# Substitutions in a nanobody against a TOMM propeptide domain protein

The target is a TOMM propeptide domain protein from Chromatiaceae.

Target sequence: MNDQSNQYQQLIAKCWADEAFKQRLLADPAGTLKAEGVAVPDGVKINALENTAQVLNLVIPARRTDLADEELSGTAGGTGYT

Starting nanobody (both chains are numbered sequentially, without an antibody numbering scheme): QVQLVETGGGLVQAGGSLRLSCAASGRGFRYGRMAWFRQAPGTEREFVALISRGGGTRYADSVKGRFVISRDNDKNMAYLQMNSLKSEDTAIYYCGAEVMLFGIPVYPNGRGPYWGQGTQVTVSS

A model of the two together, with the target as the first chain:
Amino acid sequence: MNDQSNQYQQLIAKCWADEAFKQRLLADPAGTLKAEGVAVPDGVKINALENTAQVLNLVIPARRTDLADEELSGTAGGTGYT
Amino acid sequence: QVQLVETGGGLVQAGGSLRLSCAASGRGFRYGRMAWFRQAPGTEREFVALISRGGGTRYADSVKGRFVISRDNDKNMAYLQMNSLKSEDTAIYYCGAEVMLFGIPVYPNGRGPYWGQGTQVTVSS
């Protein structure tokens, strides 16, 4: 398990325990993450969304900009390895 | 900020070996896939090797069995061991890396992964 996975779980736990923190994260995700010590690259826009009992937010991942597969094959068909 | 710096290039005789290093800087950043590409004069940049964070590797056919990519996740380093070098391997070698946020690759300003400035490898016959 990498360090950012633990950071993510701690972030979520904080949202569940602290409504004011959750509202700050929803309103200003990048600023709130930086205040929590999360390294956020410049030029990355972050949206924070809350699922509820009645609302599921579906995330459609971007096709990865390819280090290998697009350069070799001319397709965007690389897998989403991490 | 994120920077990639390649080192280890140089002049080597055919049949020789070189080891390239790529240092990804930036405190607190984590890196996903890391890769080496190369570009010789008069050609397009071509893929050489890729390594996932978990250690899975891919190689261009032209270097299989001769080059070995590796990484050190604690130091945010990638390495390319180049053996049995040929004159056709002469090129500028570029390191590329994905920056990760919470396990997801992010692409600042919608651009591709980060790239280094390159290091020259020259193989004399």

All structures and binding outcomes here are computational predictions, and none has been measured.

1. How does Arg27Asp+Arg53His+Arg58Lys, in CDR1 and CDR2, compare with the starting design? Result: Predicted binding is about the same, and the starting design remains the incumbent. Binder Arg58 forms a salt bridge with target Asp69, whereas Lys58 keeps the charge but rests against target Leu72. Position 27 still only grazes the target, and 53 stays clear. Binder Met100 gains a backbone hydrogen bond to target Gln4. The salt bridge appears dispensable, unless that gain masks its loss.

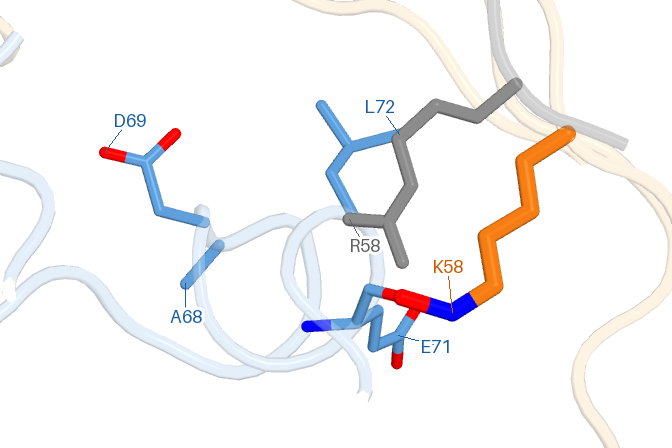
Arg58Lys is shown near target Asp69 and Leu72, with the old side chain gray, the new one orange and target residues blue. Each close-up shows one of several predicted models, with close polar atoms joined by dashes; some don't hold up in repeat predictions, and the text doesn't count them.

2. What happens with Arg27Leu in CDR1 joined to Gly103Ile+Pro105Leu in CDR3? Result: Predicted binding is much weaker, so the incumbent stays. In the incumbent, Pro105 packs against target Arg64 and Gly103 brushes target Gln4. The variant cannot be placed reliably, so its contacts are unknown. Glycine and proline both shape loops, and replacing them may distort CDR3, but no single substitution can be blamed.

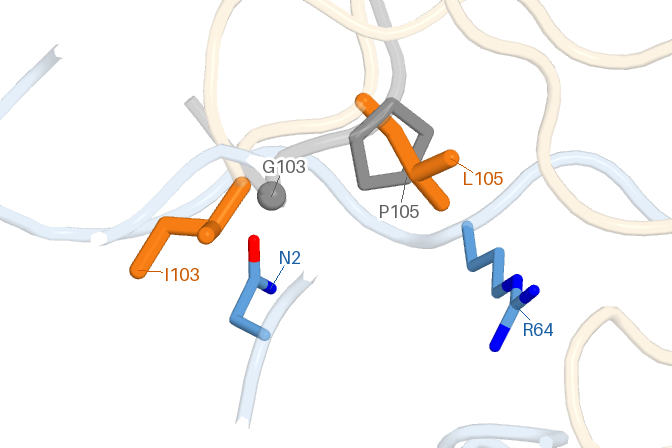
Pro105Leu and Gly103Ile are shown with target Asn2 and Arg64.

3. What is the effect of Leu101Ser+Val106Ile, both in CDR3? Result: The pair is predicted to be strongly deleterious and is dropped. Binder Leu101 lightly touches target Gln4, Val38, Ala39 and Ile46, while Val106 packs on target Val44. No dependable complex emerges for the variant. Serine puts a small polar group beside a largely hydrophobic surface, and isoleucine adds bulk at an existing contact, so either could be responsible.

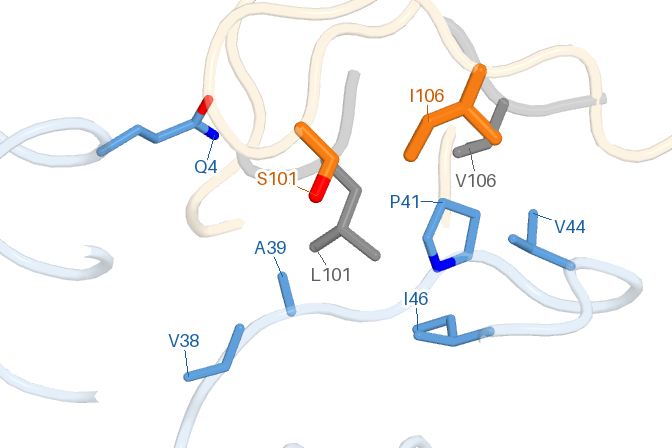
Val106Ile and Leu101Ser are shown with target Val38, Ala39, Val44 and Ile46.

4. How does Gly28Leu+Ser52Gly+Phe102Thr, with one substitution in each CDR, fare? Result: Predicted binding is far weaker, and the incumbent is kept. Binder Phe102 lies against target Tyr8, Leu33 and Val38, and makes a backbone hydrogen bond to target Gln4. Gly28 and Ser52 make only glancing contact. The variant's placement is uncertain, but threonine is probably too short and polar to cover the patch that the ring occupies. The other substitutions may contribute.

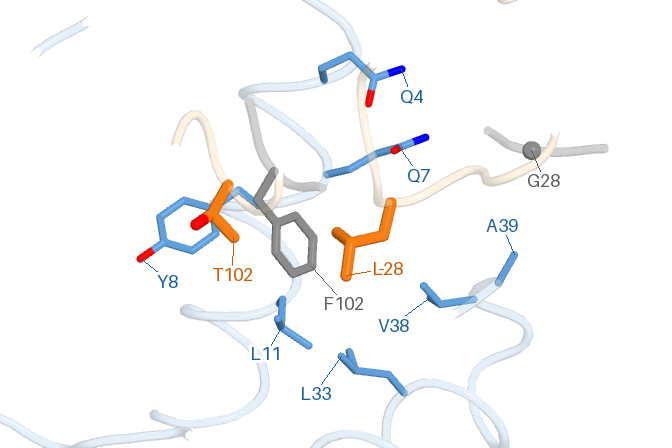
Phe102Thr and Gly28Leu are shown with target Gln4, Tyr8, Leu33, Val38 and Ala39.

5. What follows from Arg30Asn in CDR1 together with Tyr114Leu in CDR3? Result: The combination is predicted to be neutral and is not carried forward. Asn30 packs on target Gln4 as arginine does, suggesting that this contact needs no positive charge. Leu114 loses the tyrosine's faint contact with target Pro41 and Asp42. The nanobody also shifts, and its Pro108 and Asn109 let go of target Gly43 without an evident net cost.

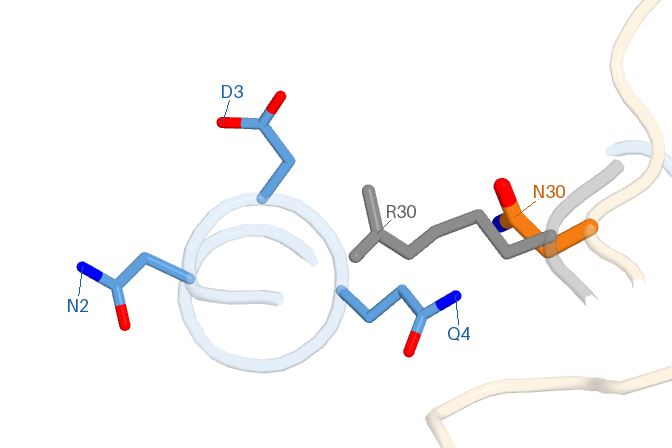
Arg30Asn is shown with target Asn2, Asp3 and Gln4.

6. What does Arg58His in CDR2 do alongside Leu101Gly+Gly103Asn in CDR3? Result: Predicted binding is much weaker, leaving the incumbent in place. No binding arrangement can be trusted for this variant. Histidine is unlikely to keep the salt bridge to target Asp69, but round 1 tolerates losing it. That points tentatively to CDR3, where Gly101 removes a hydrophobic side chain near target Val38 and Ile46, and Asn103 restricts the backbone near target Gln4.

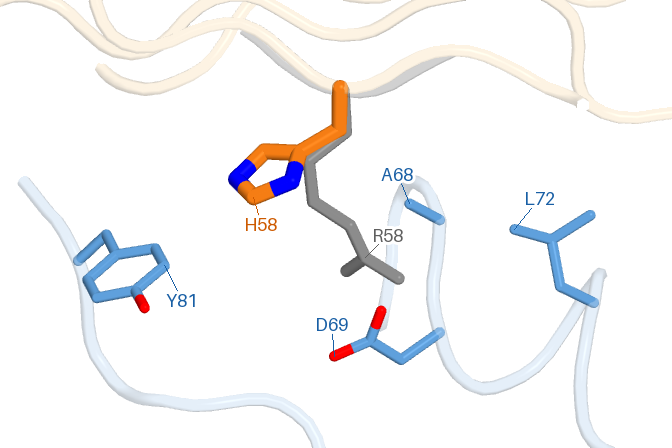
Arg58His is shown near target Ala68, Asp69, Leu72 and Tyr81, with the variant laid onto the earlier design's pose.

7. How does Ser52Asp+Pro105Ile, in CDR2 and CDR3, compare? Result: Predicted binding is essentially unchanged, and the incumbent stands. Ile105 only skims target Arg64, where proline packs, and Asp52 has no lasting contact. Binder Val99 gains packing on target Pro41, while Pro108 loses it on target Gly43. Proline is evidently not essential at 105, which makes its loss alone a less likely explanation for round 2.

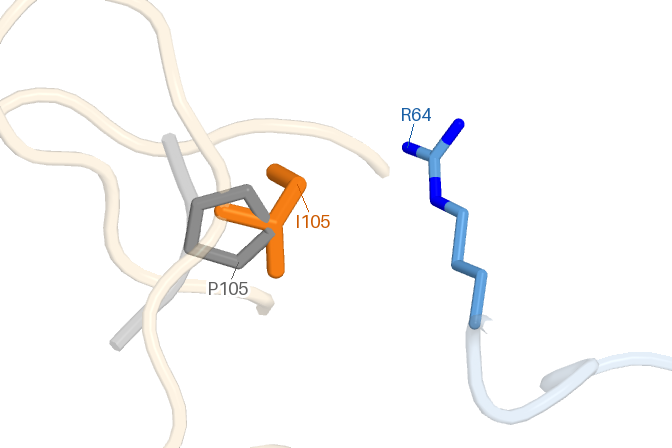
Pro105Ile is shown with target Arg64.

8. What is the outcome of Gly96Glu+Leu101Phe in CDR3? Result: The pair is predicted to be deleterious and is set aside. Binder Gly96 sits at the edge of target Leu67, so glutamate would bring bulk and charge toward a hydrophobic side chain. Phe101 stays hydrophobic but may fit poorly beside target Val38 and Ile46. Both ideas are tentative, because the variant has no reliable modelled position.

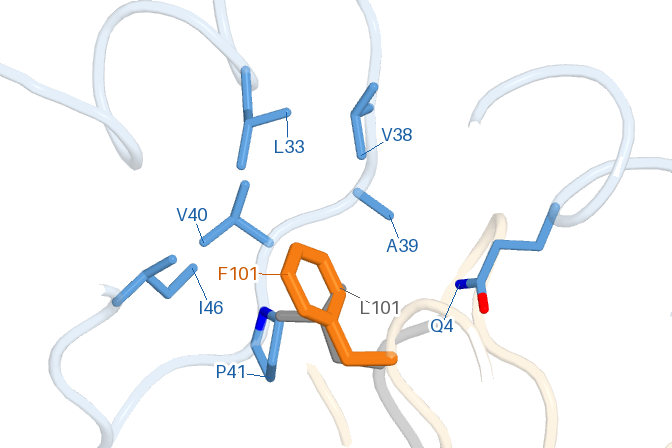
Leu101Phe is shown with target Gln4, Val38, Ala39 and Ile46.

9. What happens with Arg53Tyr in CDR2 and Ile104Asn+Pro108Val in CDR3? Result: Predicted binding is stronger, and this variant becomes the incumbent. Val108 packs on target Gly43 and Val44 as proline does, while 53 and 104 make no stable contact before or after. Binder Met100 gains a backbone hydrogen bond to target Gln4 and Pro113 gains packing on target Asp66, though Asn109 loses its backbone bond to target Gly43. CDR3 may settle more favorably, but the credit cannot be divided.

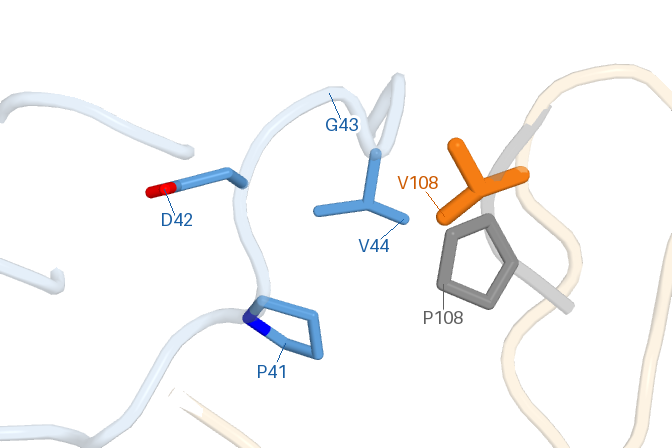
Pro108Val is shown with target Pro41, Asp42, Gly43 and Val44.

10. How does Arg30Ser+Gly112Asn, in CDR1 and CDR3, fare against the new incumbent? Result: Predicted binding is weaker, so neither substitution is kept. Ser30 still packs on target Gln4 and adds a hydrogen bond to the backbone of target Met1. Asn112, however, loses the glycine's backbone hydrogen bond to target Asp66 and merely grazes target Thr65. Binder Arg33, Val108 and Pro113 also lose packing on target Leu67, Gly43 and Asp66, respectively. The losses suggest that position 112 is the likelier cause.

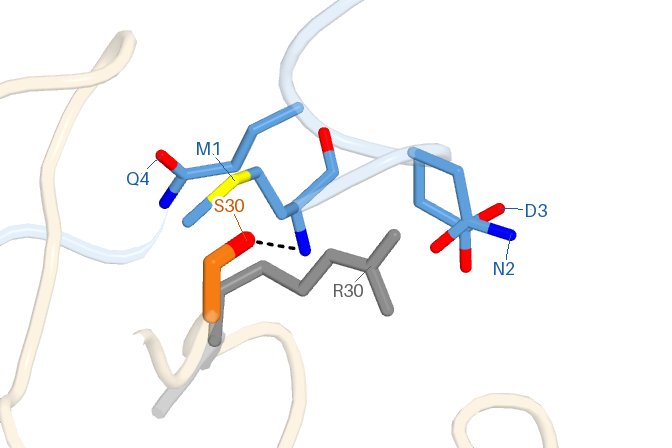
Arg30Ser is shown with target Met1, Asn2, Asp3 and Gln4.

11. What does Glu98Gln+Tyr107Asp do in CDR3? Result: It is predicted to be deleterious, and the incumbent stays. Binder Glu98 forms a salt bridge with target Arg64 and packs on target Leu67, and the uncharged Gln98 keeps only a faint touch on the leucine and nearby residues. Asp107 gives up the tyrosine's packing on target Ala62. The nanobody shifts, moving its Arg33 away from target Arg64 and Leu67. Losing the charge pair plausibly matters, though the lost ring may too.

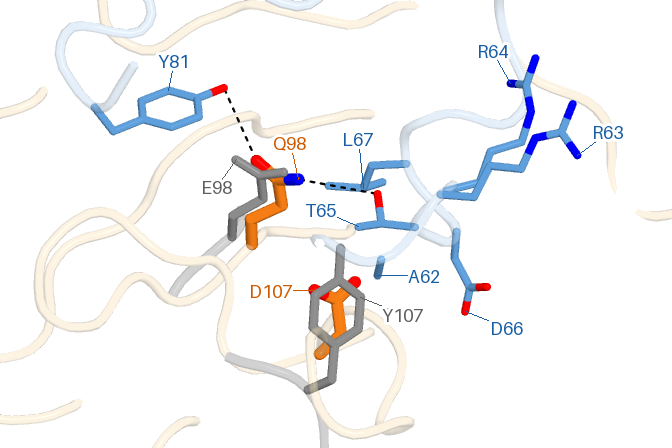
Glu98Gln and Tyr107Asp are shown with target Ala62, Arg64, Thr65 and Leu67.

12. What is the effect of Arg58Ser in CDR2 with Phe102Met+Pro113Glu in CDR3? Result: Predicted binding is far weaker, and the variant is discarded. Its position on the target is unresolved. Arg58 only brushes target Ala68 in the incumbent, so the CDR3 changes seem more consequential. Methionine lacks the flat ring that meets target Tyr8, Leu33 and Val38, and Glu113 would put a negative charge where proline packs on target Asp66 and Leu67.

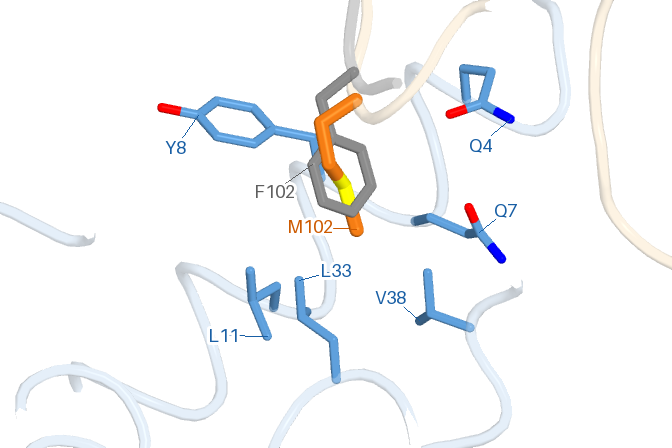
Phe102Met is shown with target Gln4, Tyr8, Leu33 and Val38.

13. How do the CDR3 neighbors respond to Leu101Gln+Phe102Ile? Result: The pair is predicted to be strongly deleterious, leaving the incumbent unchanged. The modelled complex is too uncertain to read. Glutamine brings polarity toward target Val38 and Ile46, and isoleucine has less reach than phenylalanine toward target Tyr8 and Leu33. Together with the earlier rounds, this suggests that shape matters here as well as hydrophobicity, although neither position is changed alone.

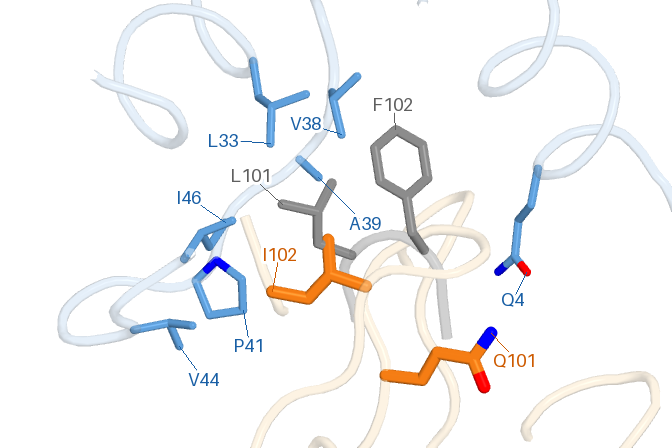
Phe102Ile and Leu101Gln are shown with target Gln4, Leu33, Val38 and Ile46.

14. What follows from Arg30Val+Tyr31Phe in CDR1? Result: Predicted binding is much stronger, and the variant takes over as incumbent. Val30 keeps the packing on target Gln4 and adds target Asn2. Neither tyrosine nor phenylalanine at 31 makes a persistent contact. A compact nonpolar side chain may suit the target's N-terminal stretch, and Phe31 could act through the loop's shape. The modest contact change does not fully explain so large a gain.

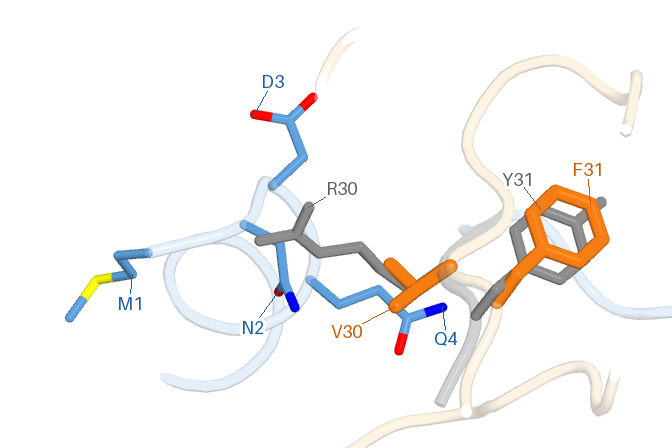
Arg30Val and Tyr31Phe are shown with target Met1, Asn2, Asp3 and Gln4.

15. How does Thr57Arg in CDR2 fare with Gly112Leu+Pro113Ala in CDR3? Result: Predicted binding is weaker, so the incumbent is retained. Leu112 keeps the backbone hydrogen bond to target Asp66 and adds packing on it and on target Arg64. Ala113 stays on target Leu67 and trades packing on Asp66 for a backbone bond, while 57 remains out of contact. Binder Val108, however, leaves target Gly43 and Val44. Local gains may come at the expense of the fit elsewhere along CDR3.

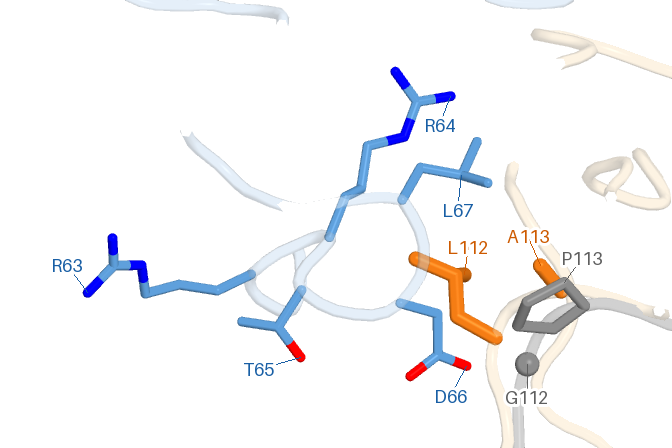
Gly112Leu and Pro113Ala are shown with target Arg64, Asp66 and Leu67.

16. What happens with Tyr53Arg+Val108Pro+Arg111Lys, which restores two starting residues and alters another in CDR3? Result: The set is predicted to be deleterious and is not adopted. Arg53 packs on target Met1, where tyrosine skims target Asn2 and Gly80. Pro108 keeps target Val44 but loses Gly43, and 111 stays clear. As the nanobody shifts, its Asn109 regains the backbone bond to target Gly43, but its Phe102 loses target Gln7, and its Gly112 and Pro113 lose target Asp66. This fits a benefit from Tyr53 or Val108 without isolating either.

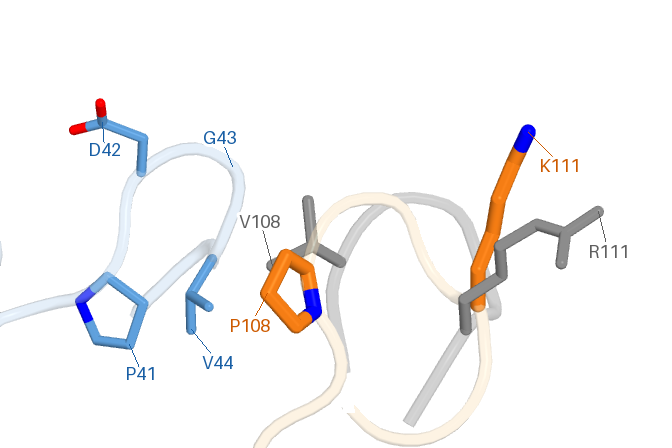
Val108Pro and Arg111Lys are shown with target Pro41, Asp42, Gly43 and Val44.

17. What is the outcome of Gly28Phe+Gly112Ser, in CDR1 and CDR3? Result: Predicted binding is far weaker, and the incumbent stays. The variant finds no credible placement. Binder Gly28 lies next to target Gln4 and Ala39, possibly leaving no room for a ring, which would also fit the leucine in round 4. Serine may alter the backbone that bonds to target Asp66, though Leu112 keeps that bond in round 15.

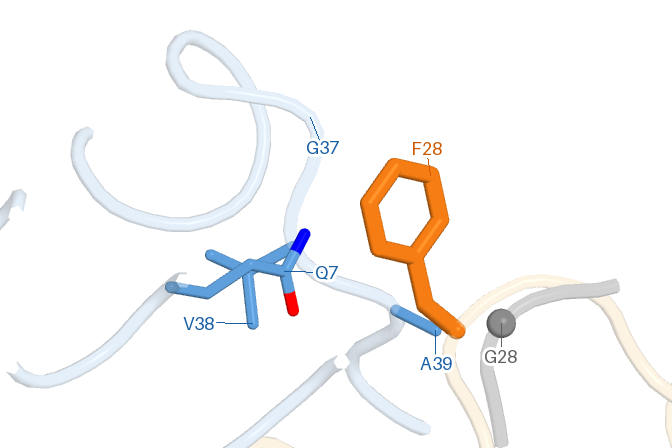
Gly28Phe is shown near target Gln7, Gly37, Val38 and Ala39, with the variant laid onto the earlier design's pose.

The best design overall comes from round 14 and carries Arg30Val+Tyr31Phe+Arg53Tyr+Ile104Asn+Pro108Val. Its predicted binding is much stronger than that of the starting design, and its interface is modelled with moderate confidence.

Final nanobody: QVQLVETGGGLVQAGGSLRLSCAASGRGFVFGRMAWFRQAPGTEREFVALISYGGGTRYADSVKGRFVISRDNDKNMAYLQMNSLKSEDTAIYYCGAEVMLFGNPVYVNGRGPYWGQGTQVTVSS

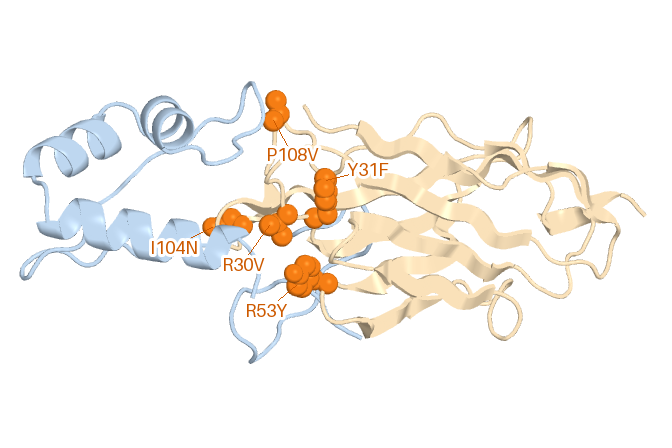
The whole final complex is shown with the target pale blue, the binder pale orange and the side chains that differ from the start as orange spheres.

What does this target want from a binder? Every round combines substitutions, so preferences at single positions are inferences. The predictions favor an aromatic ring at binder 102, against target Tyr8, Leu33 and Val38, with leucine beside it at 101. They favor nonpolar side chains along target residues 39 to 44, supplied by binder Phe29, Val106 and Val108, and the Val30 and Phe31 pair, with the valine against target Asn2 and Gln4.

They also favor an acidic side chain at binder 98 to pair with target Arg64, and glycine at 112, whose backbone bonds to target Asp66. Target Leu67 is enclosed by a largely hydrophobic group that includes binder Ala35, Phe37, Leu50, Pro113 and Trp115. The salt bridge from binder 58 and the proline at 105 appear negotiable.

The predictions argue against replacing binder Leu101 or Phe102, even with other hydrophobic residues, against removing the charge at 98 or adding one at 96 or 113, and against putting side chains on the glycines at 28, 103 and 112.